# Changing a minibinder against a bacterial VOC family protein

The target is a bacterial VOC family protein.

Target sequence: MNRKEQEQPWVTEKWGWKYHHLGIPTTNVMPDERYLPQFKFYVSGFPESPFGIEWMRFEDDSPMHELIKTVPHLAFEVENLDEELNKHAFEILTAPNSPMDQVRVAMIKHNGAPIELIEFRQKKS

Starting binder: QEFIAYPFDGHSPASLQSIKDFFGQVVPGNPELERELAELMAEYERRFAEASEEELGPLGMEFNERLLELLRKARQ

Every structure here is a prediction, and each effect is computed from the modelled interface rather than measured.

## Candidate 1: Y6M, P7F and D9E

With Y6M, P7F and D9E, all in the binder's N-terminal loop, computed binding goes up. Y6 lay against the target's P99, M100, V103 and V105, whereas the flexible M6 reaches I68, M107 and E116. F7 keeps the proline's contacts with target L36 and F39, trading F41 and M64 for P99. E9, like D9, hydrogen-bonds to target N97 through its backbone.

The loop may fit this largely nonpolar surface better, though no single change can take the credit. This candidate becomes the template, the design on which further changes are made.

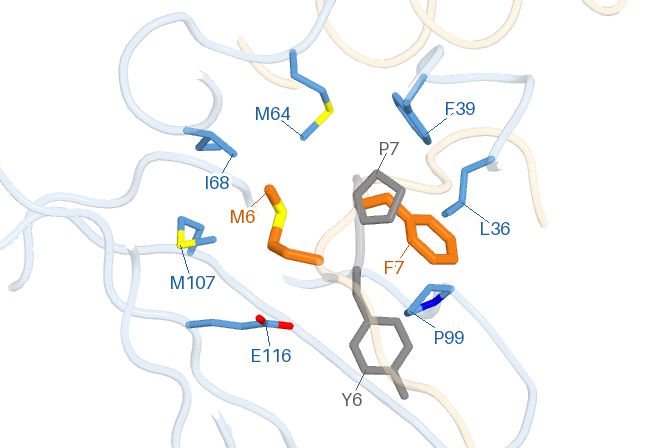
Y6M and P7F near target L36, F39, P99 and M107, with old side chains in gray, new ones in orange and target residues in blue. In every panel, a dashed line is a polar contact in that particular model; a bond that most other predictions lack is treated as absent in the text.

## Candidate 2: F7P

Restoring the proline with F7P leaves predicted binding about the same. P7 gives up the target's P99, recovers F41 and M64, and still touches L36 and F39. Either nonpolar ring seems to suit this patch, which suggests that the earlier gain owes more to Y6M or D9E. The template keeps F7.

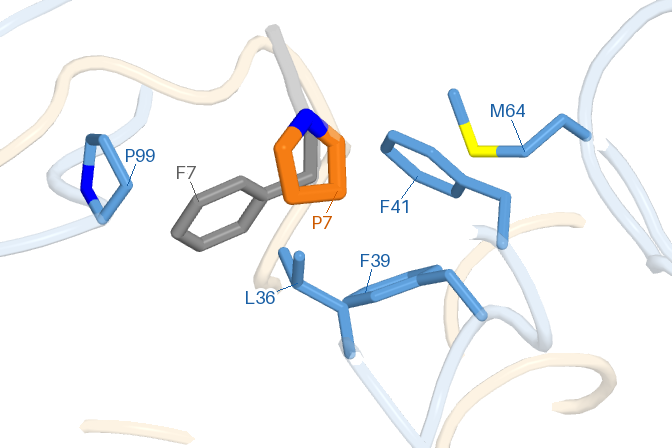
F7P with target L36, F39, F41, M64 and P99.

## Candidate 3: F3K, F8N and P58W

The combination of F3K, F8N and P58W ranks far lower. In the loop, F3 rested against the target's R34, V43, F46 and E54, of which K3 retains only F46. F8 covered target T94 and N97, but the smaller, polar N8 only grazes the surface. In helix 3, W58 keeps target P63 and adds S62.

Binder E9 also loses its hydrogen bond to target N97. Removing both aromatic rings plausibly loosens the loop, although the tryptophan may share the blame.

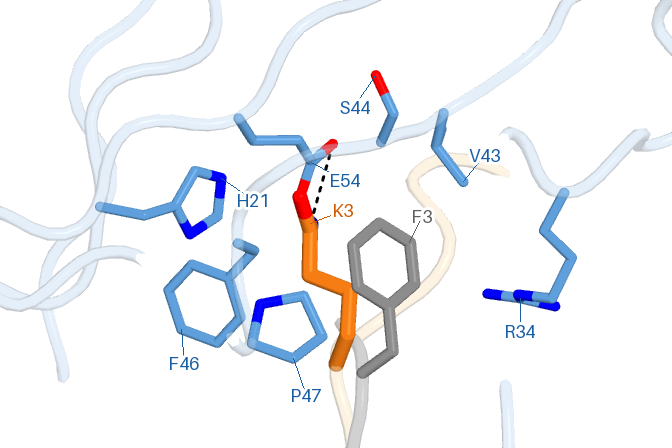
F3K with target R34, V43, F46 and E54.

## Candidate 4: F3Q, A5K and S15M

F3Q, A5K and S15M bring a large predicted loss, and the binder can no longer be placed reliably. In the template, F3 supplies a broad nonpolar face, A5 lies lightly against target L36, V43 and E54, and S15 in helix 1 hydrogen-bonds to the backbone of target S98. Methionine has no hydroxyl for that bond, and the loop changes put polar groups near greasy residues. Any of these could matter.

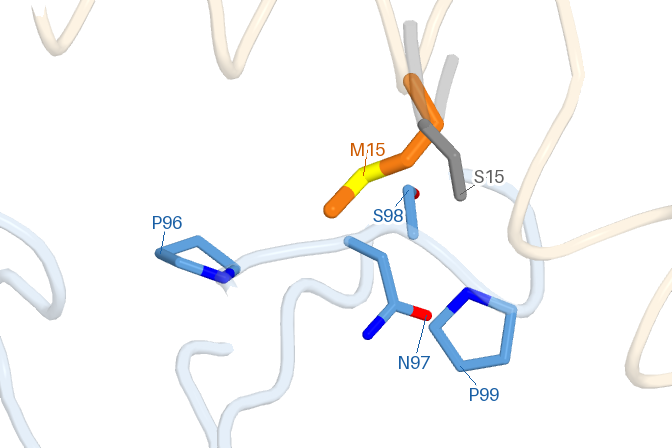
S15M, laid onto the template's pose, beside target N97, S98 and P99.

## Candidate 5: F3L, A5M and L67Y

Predicted binding is much weaker with F3L, A5M and L67Y. L3 leaves the phenylalanine's site for the target's M100, V103 and F120. M5 makes only faint contact despite its length, and Y67 in helix 3 touches target A95 just as the leucine did. The move at position 3 suggests a rearranged loop, so staying hydrophobic may not be enough, but the changes cannot be separated.

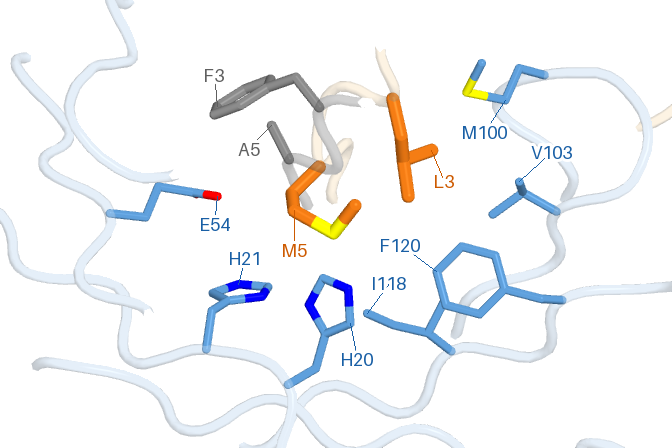
F3L and A5M with target H20, E54, M100, V103 and F120.

## Candidate 6: S12Q, S18H and Q25N

Computed binding drops sharply under S12Q, S18H and Q25N, leaving the pose uncertain. The template's S12, in the loop, only brushes target S98. The other positions make hydrogen bonds from helix 1: S18 to target R104, and Q25 to target D82 and N86. Such bonds depend on distance and angle, so a bulky histidine or a shorter amide could miss its partners despite being polar.

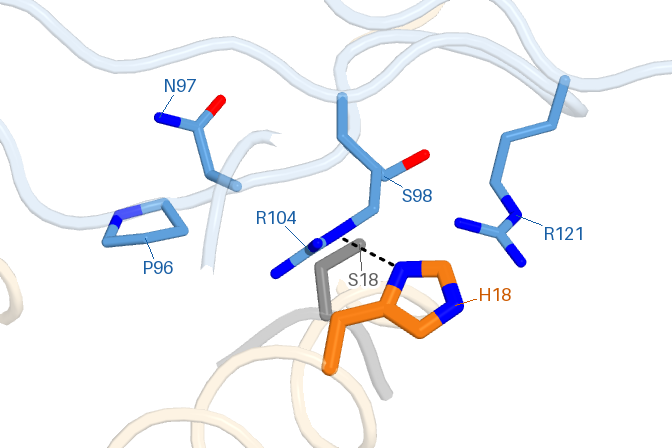
S18H with target P96, N97, S98 and R104.

## Candidate 7: F22R

On its own, F22R has a strongly negative predicted effect, with no dependable placement of the binder. F22 extends from helix 1 onto the target's D82, L85 and P96. Arginine might look like a partner for D82, but the leucine and proline offer a nonpolar seat and target R104 is nearby. The site probably favors an uncharged ring over a positive charge.

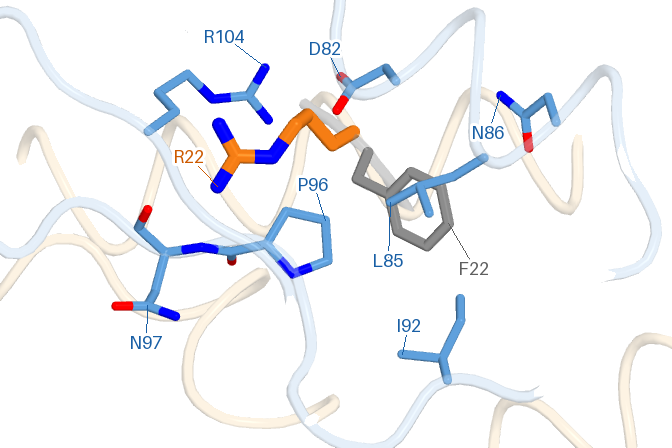
F22R, laid onto the template's pose, among target D82, L85, P96 and R104.

## Candidate 8: E9Y, L67W and L68I

Together, E9Y, L67W and L68I rank lower than the template. Y9 preserves the backbone bond to target N97 and adds contact with F39, while binder M61 loses its own contact with F39. In helix 3, W67 still meets only target A95. L68 spanned target I92 and L93, but I68 reaches just L93. The larger rings seem to buy little, and isoleucine's branching may fit this stretch less well.

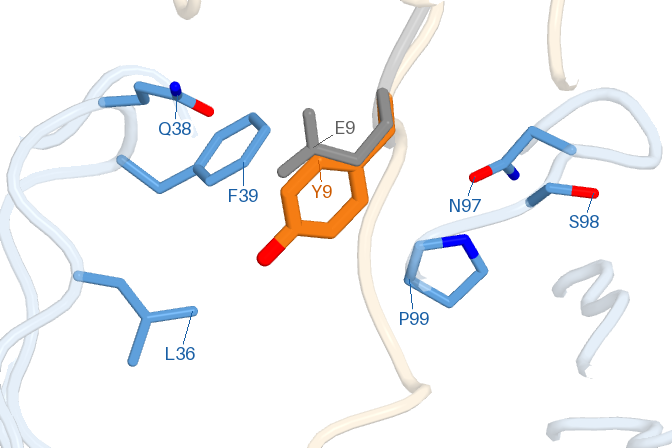
E9Y with target Q38, F39, N97 and P99.

## Candidate 9: S15F, F22I and F23Y

Changing helix 1 with S15F, F22I and F23Y makes predicted binding far weaker, and no convincing complex emerges. F15 cannot reproduce the serine's bond to the target's S98 backbone. I22 offers less surface than the ring that covered target L85 and P96, and Y23 adds a hydroxyl where F23 only skimmed target A95. The first two are the likelier causes, since they replace more substantial contacts.

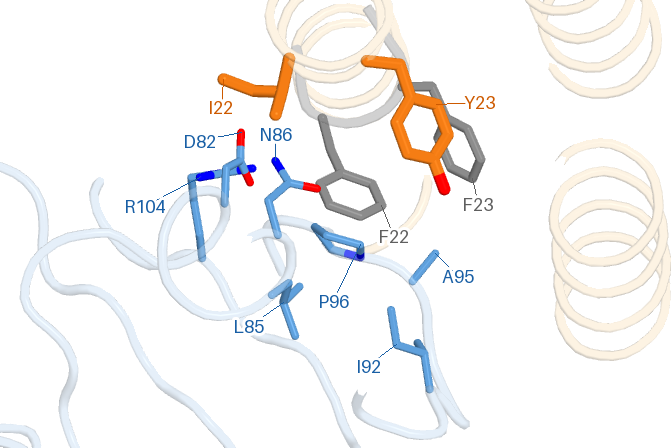
F22I and F23Y, laid onto the template's pose, near target L85, I92, A95 and P96.

## Candidate 10: F7S

F7S gives a predicted loss. The serine touches the target's F39 and M64 but lets go of L36 and P99, and new contacts from binder M6 to target M56 and H73 do not compensate. Phenylalanine and proline rank alike here and both reach L36, so the position appears to need enough nonpolar surface to cover L36 as well as F39.

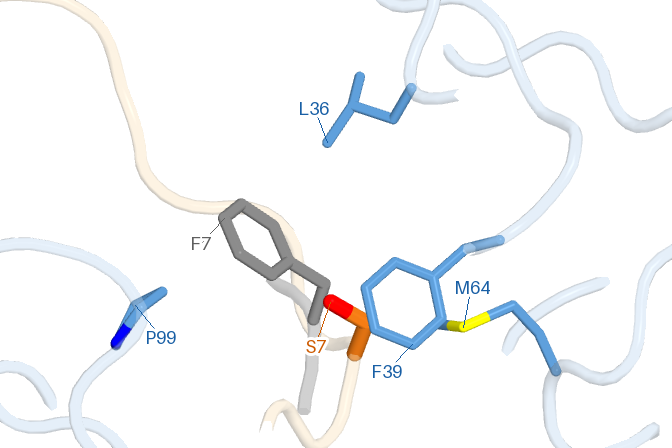
F7S with target L36, F39, M64 and P99.

## Candidate 11: E9M

With E9M, computed binding holds roughly steady. Methionine keeps the contact with target P99 and the hydrogen bond to N97, and also reaches Q38 and F39. That bond comes from the binder's backbone, which may be why the side chain can lose its charge at no clear cost. The extra contacts bring no clear benefit either, and E9 stays.

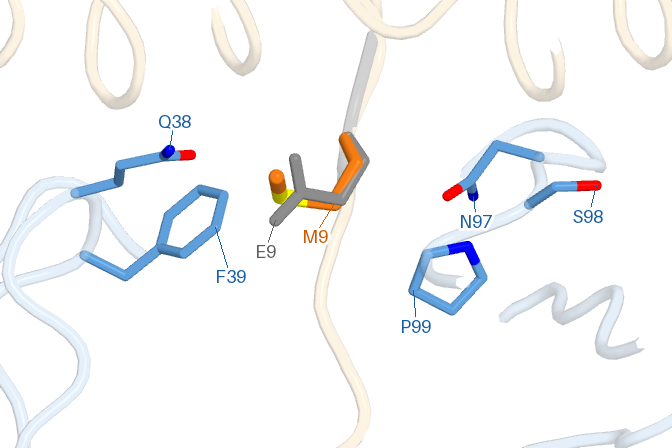
E9M with target Q38, F39, N97 and P99.

## Candidate 12: N64H

The single change N64H ranks far lower, and the binder's position becomes doubtful. From helix 3, N64 lies against target T94 and hydrogen-bonds to the backbone of L93 and A95. An asparagine amide can donate and accept at once, a good match for exposed backbone. Histidine's larger ring probably cannot reproduce that geometry.

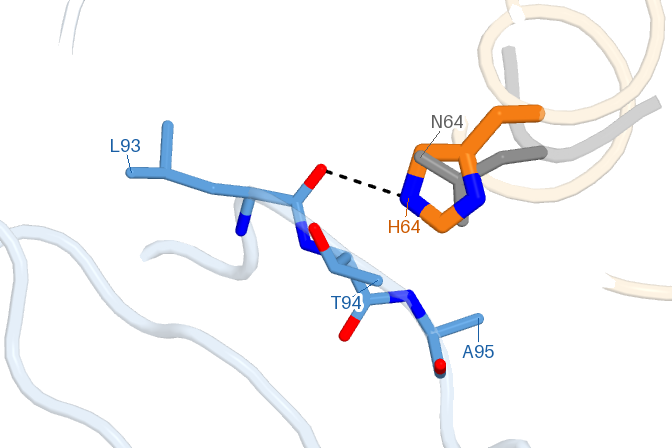
N64H with target L93, T94 and A95.

## Candidate 13: E9Y, S18A and L70I

Computed binding falls steeply with E9Y, S18A and L70I, and the model gives no trustworthy pose. In the template, E9 bonds to target N97 through its backbone, which tyrosine managed in candidate 8, and L70 in helix 3 has no consistent target contact. Alanine at 18 removes the hydroxyl that bonds to target R104. That makes S18A the leading suspect, though this candidate does not isolate it.

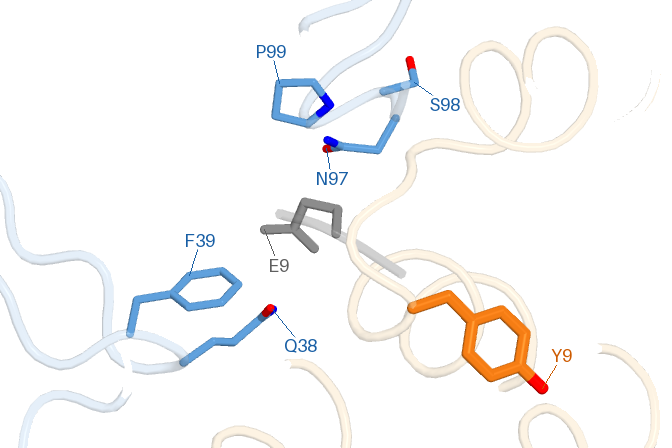
E9Y, laid onto the template's pose, near target Q38, F39, N97 and P99.

## Candidate 14: E2D, I4L and D21N

For E2D, I4L and D21N, the predicted effect is strongly negative. E2 only grazed target F46, while D2 forms a salt bridge with R34. Its loop neighbor I4 sat against the target's H20, V103 and F120, but L4 finds no stable contact. In helix 1, N21 stays at the fringe of target D82, as the aspartate did. Losing the isoleucine's fit may outweigh the new salt bridge.

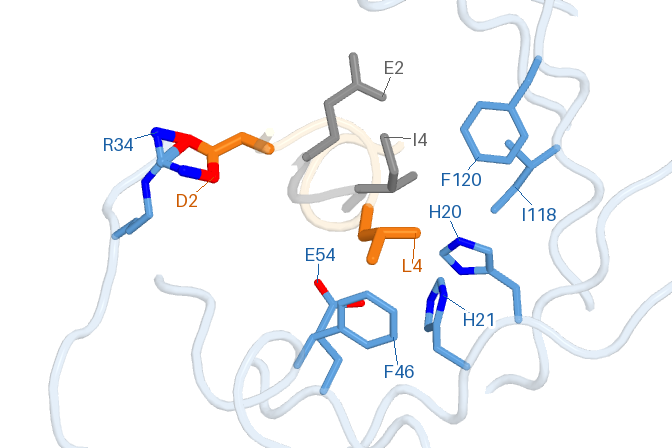
I4L and E2D with target H20, R34, F46 and F120.

## Candidate 15: E2D

Taken alone, E2D makes predicted binding stronger. D2 lightly touches target F46 and P47, with no salt bridge this time, so its own contacts do not explain the gain. Farther along the loop, binder M6 picks up target F41, M56 and H73, perhaps because the loop settles differently.

This candidate becomes the template. It also points to I4L or D21N as the source of the previous loss.

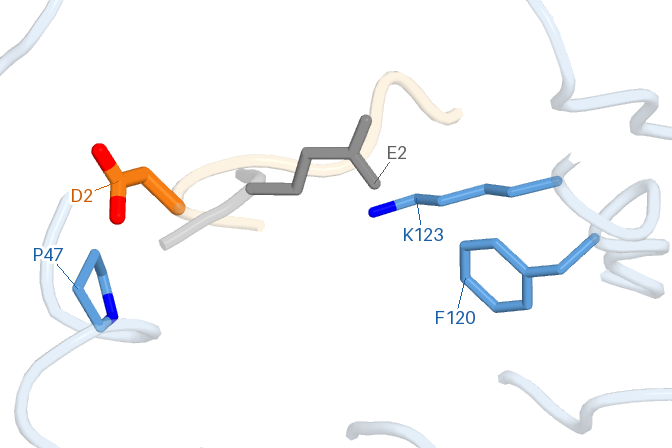
E2D with target P47, F120 and K123.

## Candidate 16: S18A

S18A by itself produces a large predicted loss. Alanine still touches target N97, but the hydrogen bonds that S18 made to R104 through its side chain and backbone disappear. Binder M6 also loses target F41, M56 and H73. A small hydroxyl seems to help hold helix 1 in place, consistent with the losses in the other candidates that replaced this serine.

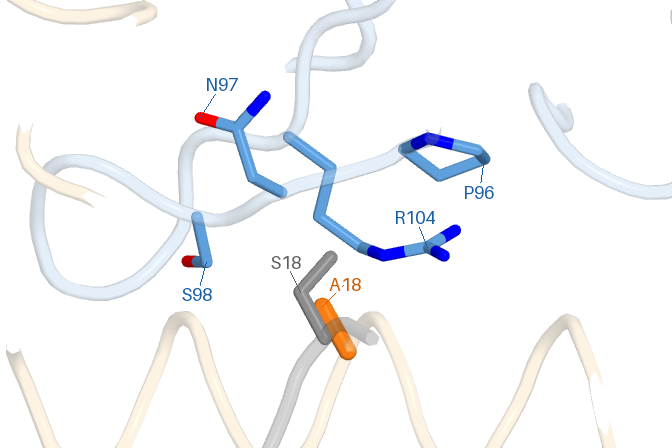
S18A with target P96, N97, S98 and R104.

## Candidate 17: G57Y

With G57Y, computed binding goes down a long way. Glycine lets helix 3 come close enough for a backbone-to-backbone hydrogen bond with target Q38. Tyrosine lies against Q38 and F39, but that bond is gone. Binder M6, F7 and S15 also lose contact with target F41, L36 and S98, respectively, which suggests that the added bulk shifts the binder.

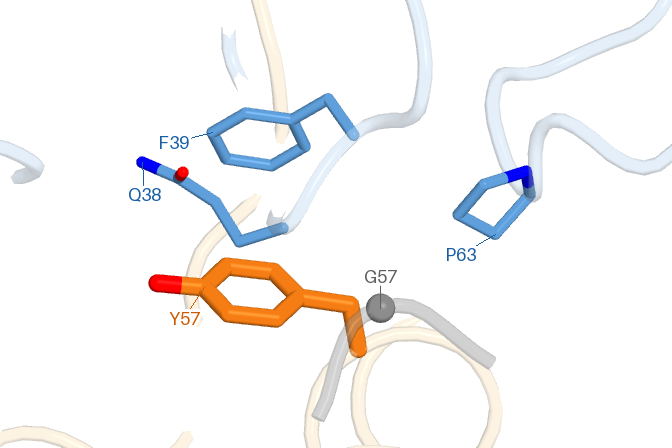
G57Y with target Q38, F39 and P63.

## The best design

Candidate 15 is the best overall. It carries E2D, Y6M, P7F and D9E, has a confidently predicted interface, and ranks far above the starting binder.

Final sequence: QDFIAMFFEGHSPASLQSIKDFFGQVVPGNPELERELAELMAEYERRFAEASEEELGPLGMEFNERLLELLRKARQ

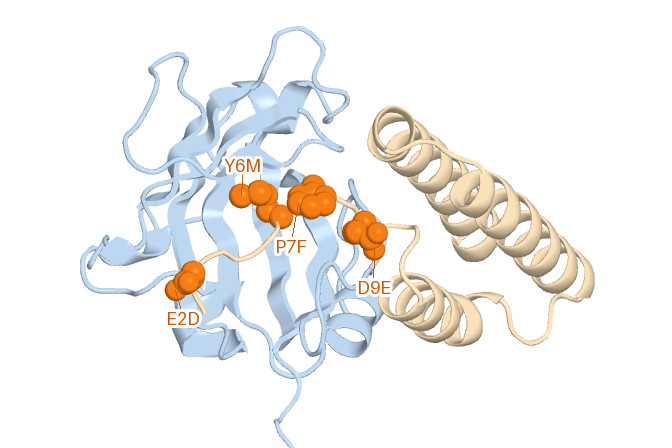
The final complex, with the target in pale blue, the binder in pale orange and the side chains that differ from the start as orange spheres.

## What this target wants from a binder

The predictions favor a largely nonpolar N-terminal loop. Binder M6 reaches target F41, M56 and H73, and position 7 takes phenylalanine or proline, but not serine, over target L36 and F39. F3, I4 and F8 look worth keeping, although they were only replaced alongside other changes. Aspartate is preferred to glutamate at position 2, while position 9, which bonds through its backbone, accepts glutamate or methionine.

In the helices, the clearest preferences are the S18 hydroxyl at target R104, the F22 ring over target L85 and P96, the N64 amide against the target's L93 and A95 backbone, and glycine at 57 beside target Q38. Less direct evidence supports binder S15 at target S98, Q25 at D82 and N86, and L68 across I92 and L93.

The predictions argue against putting charge on the nonpolar patches, removing or reshaping those well-placed hydrogen-bonding groups, and adding bulk where the two backbones meet.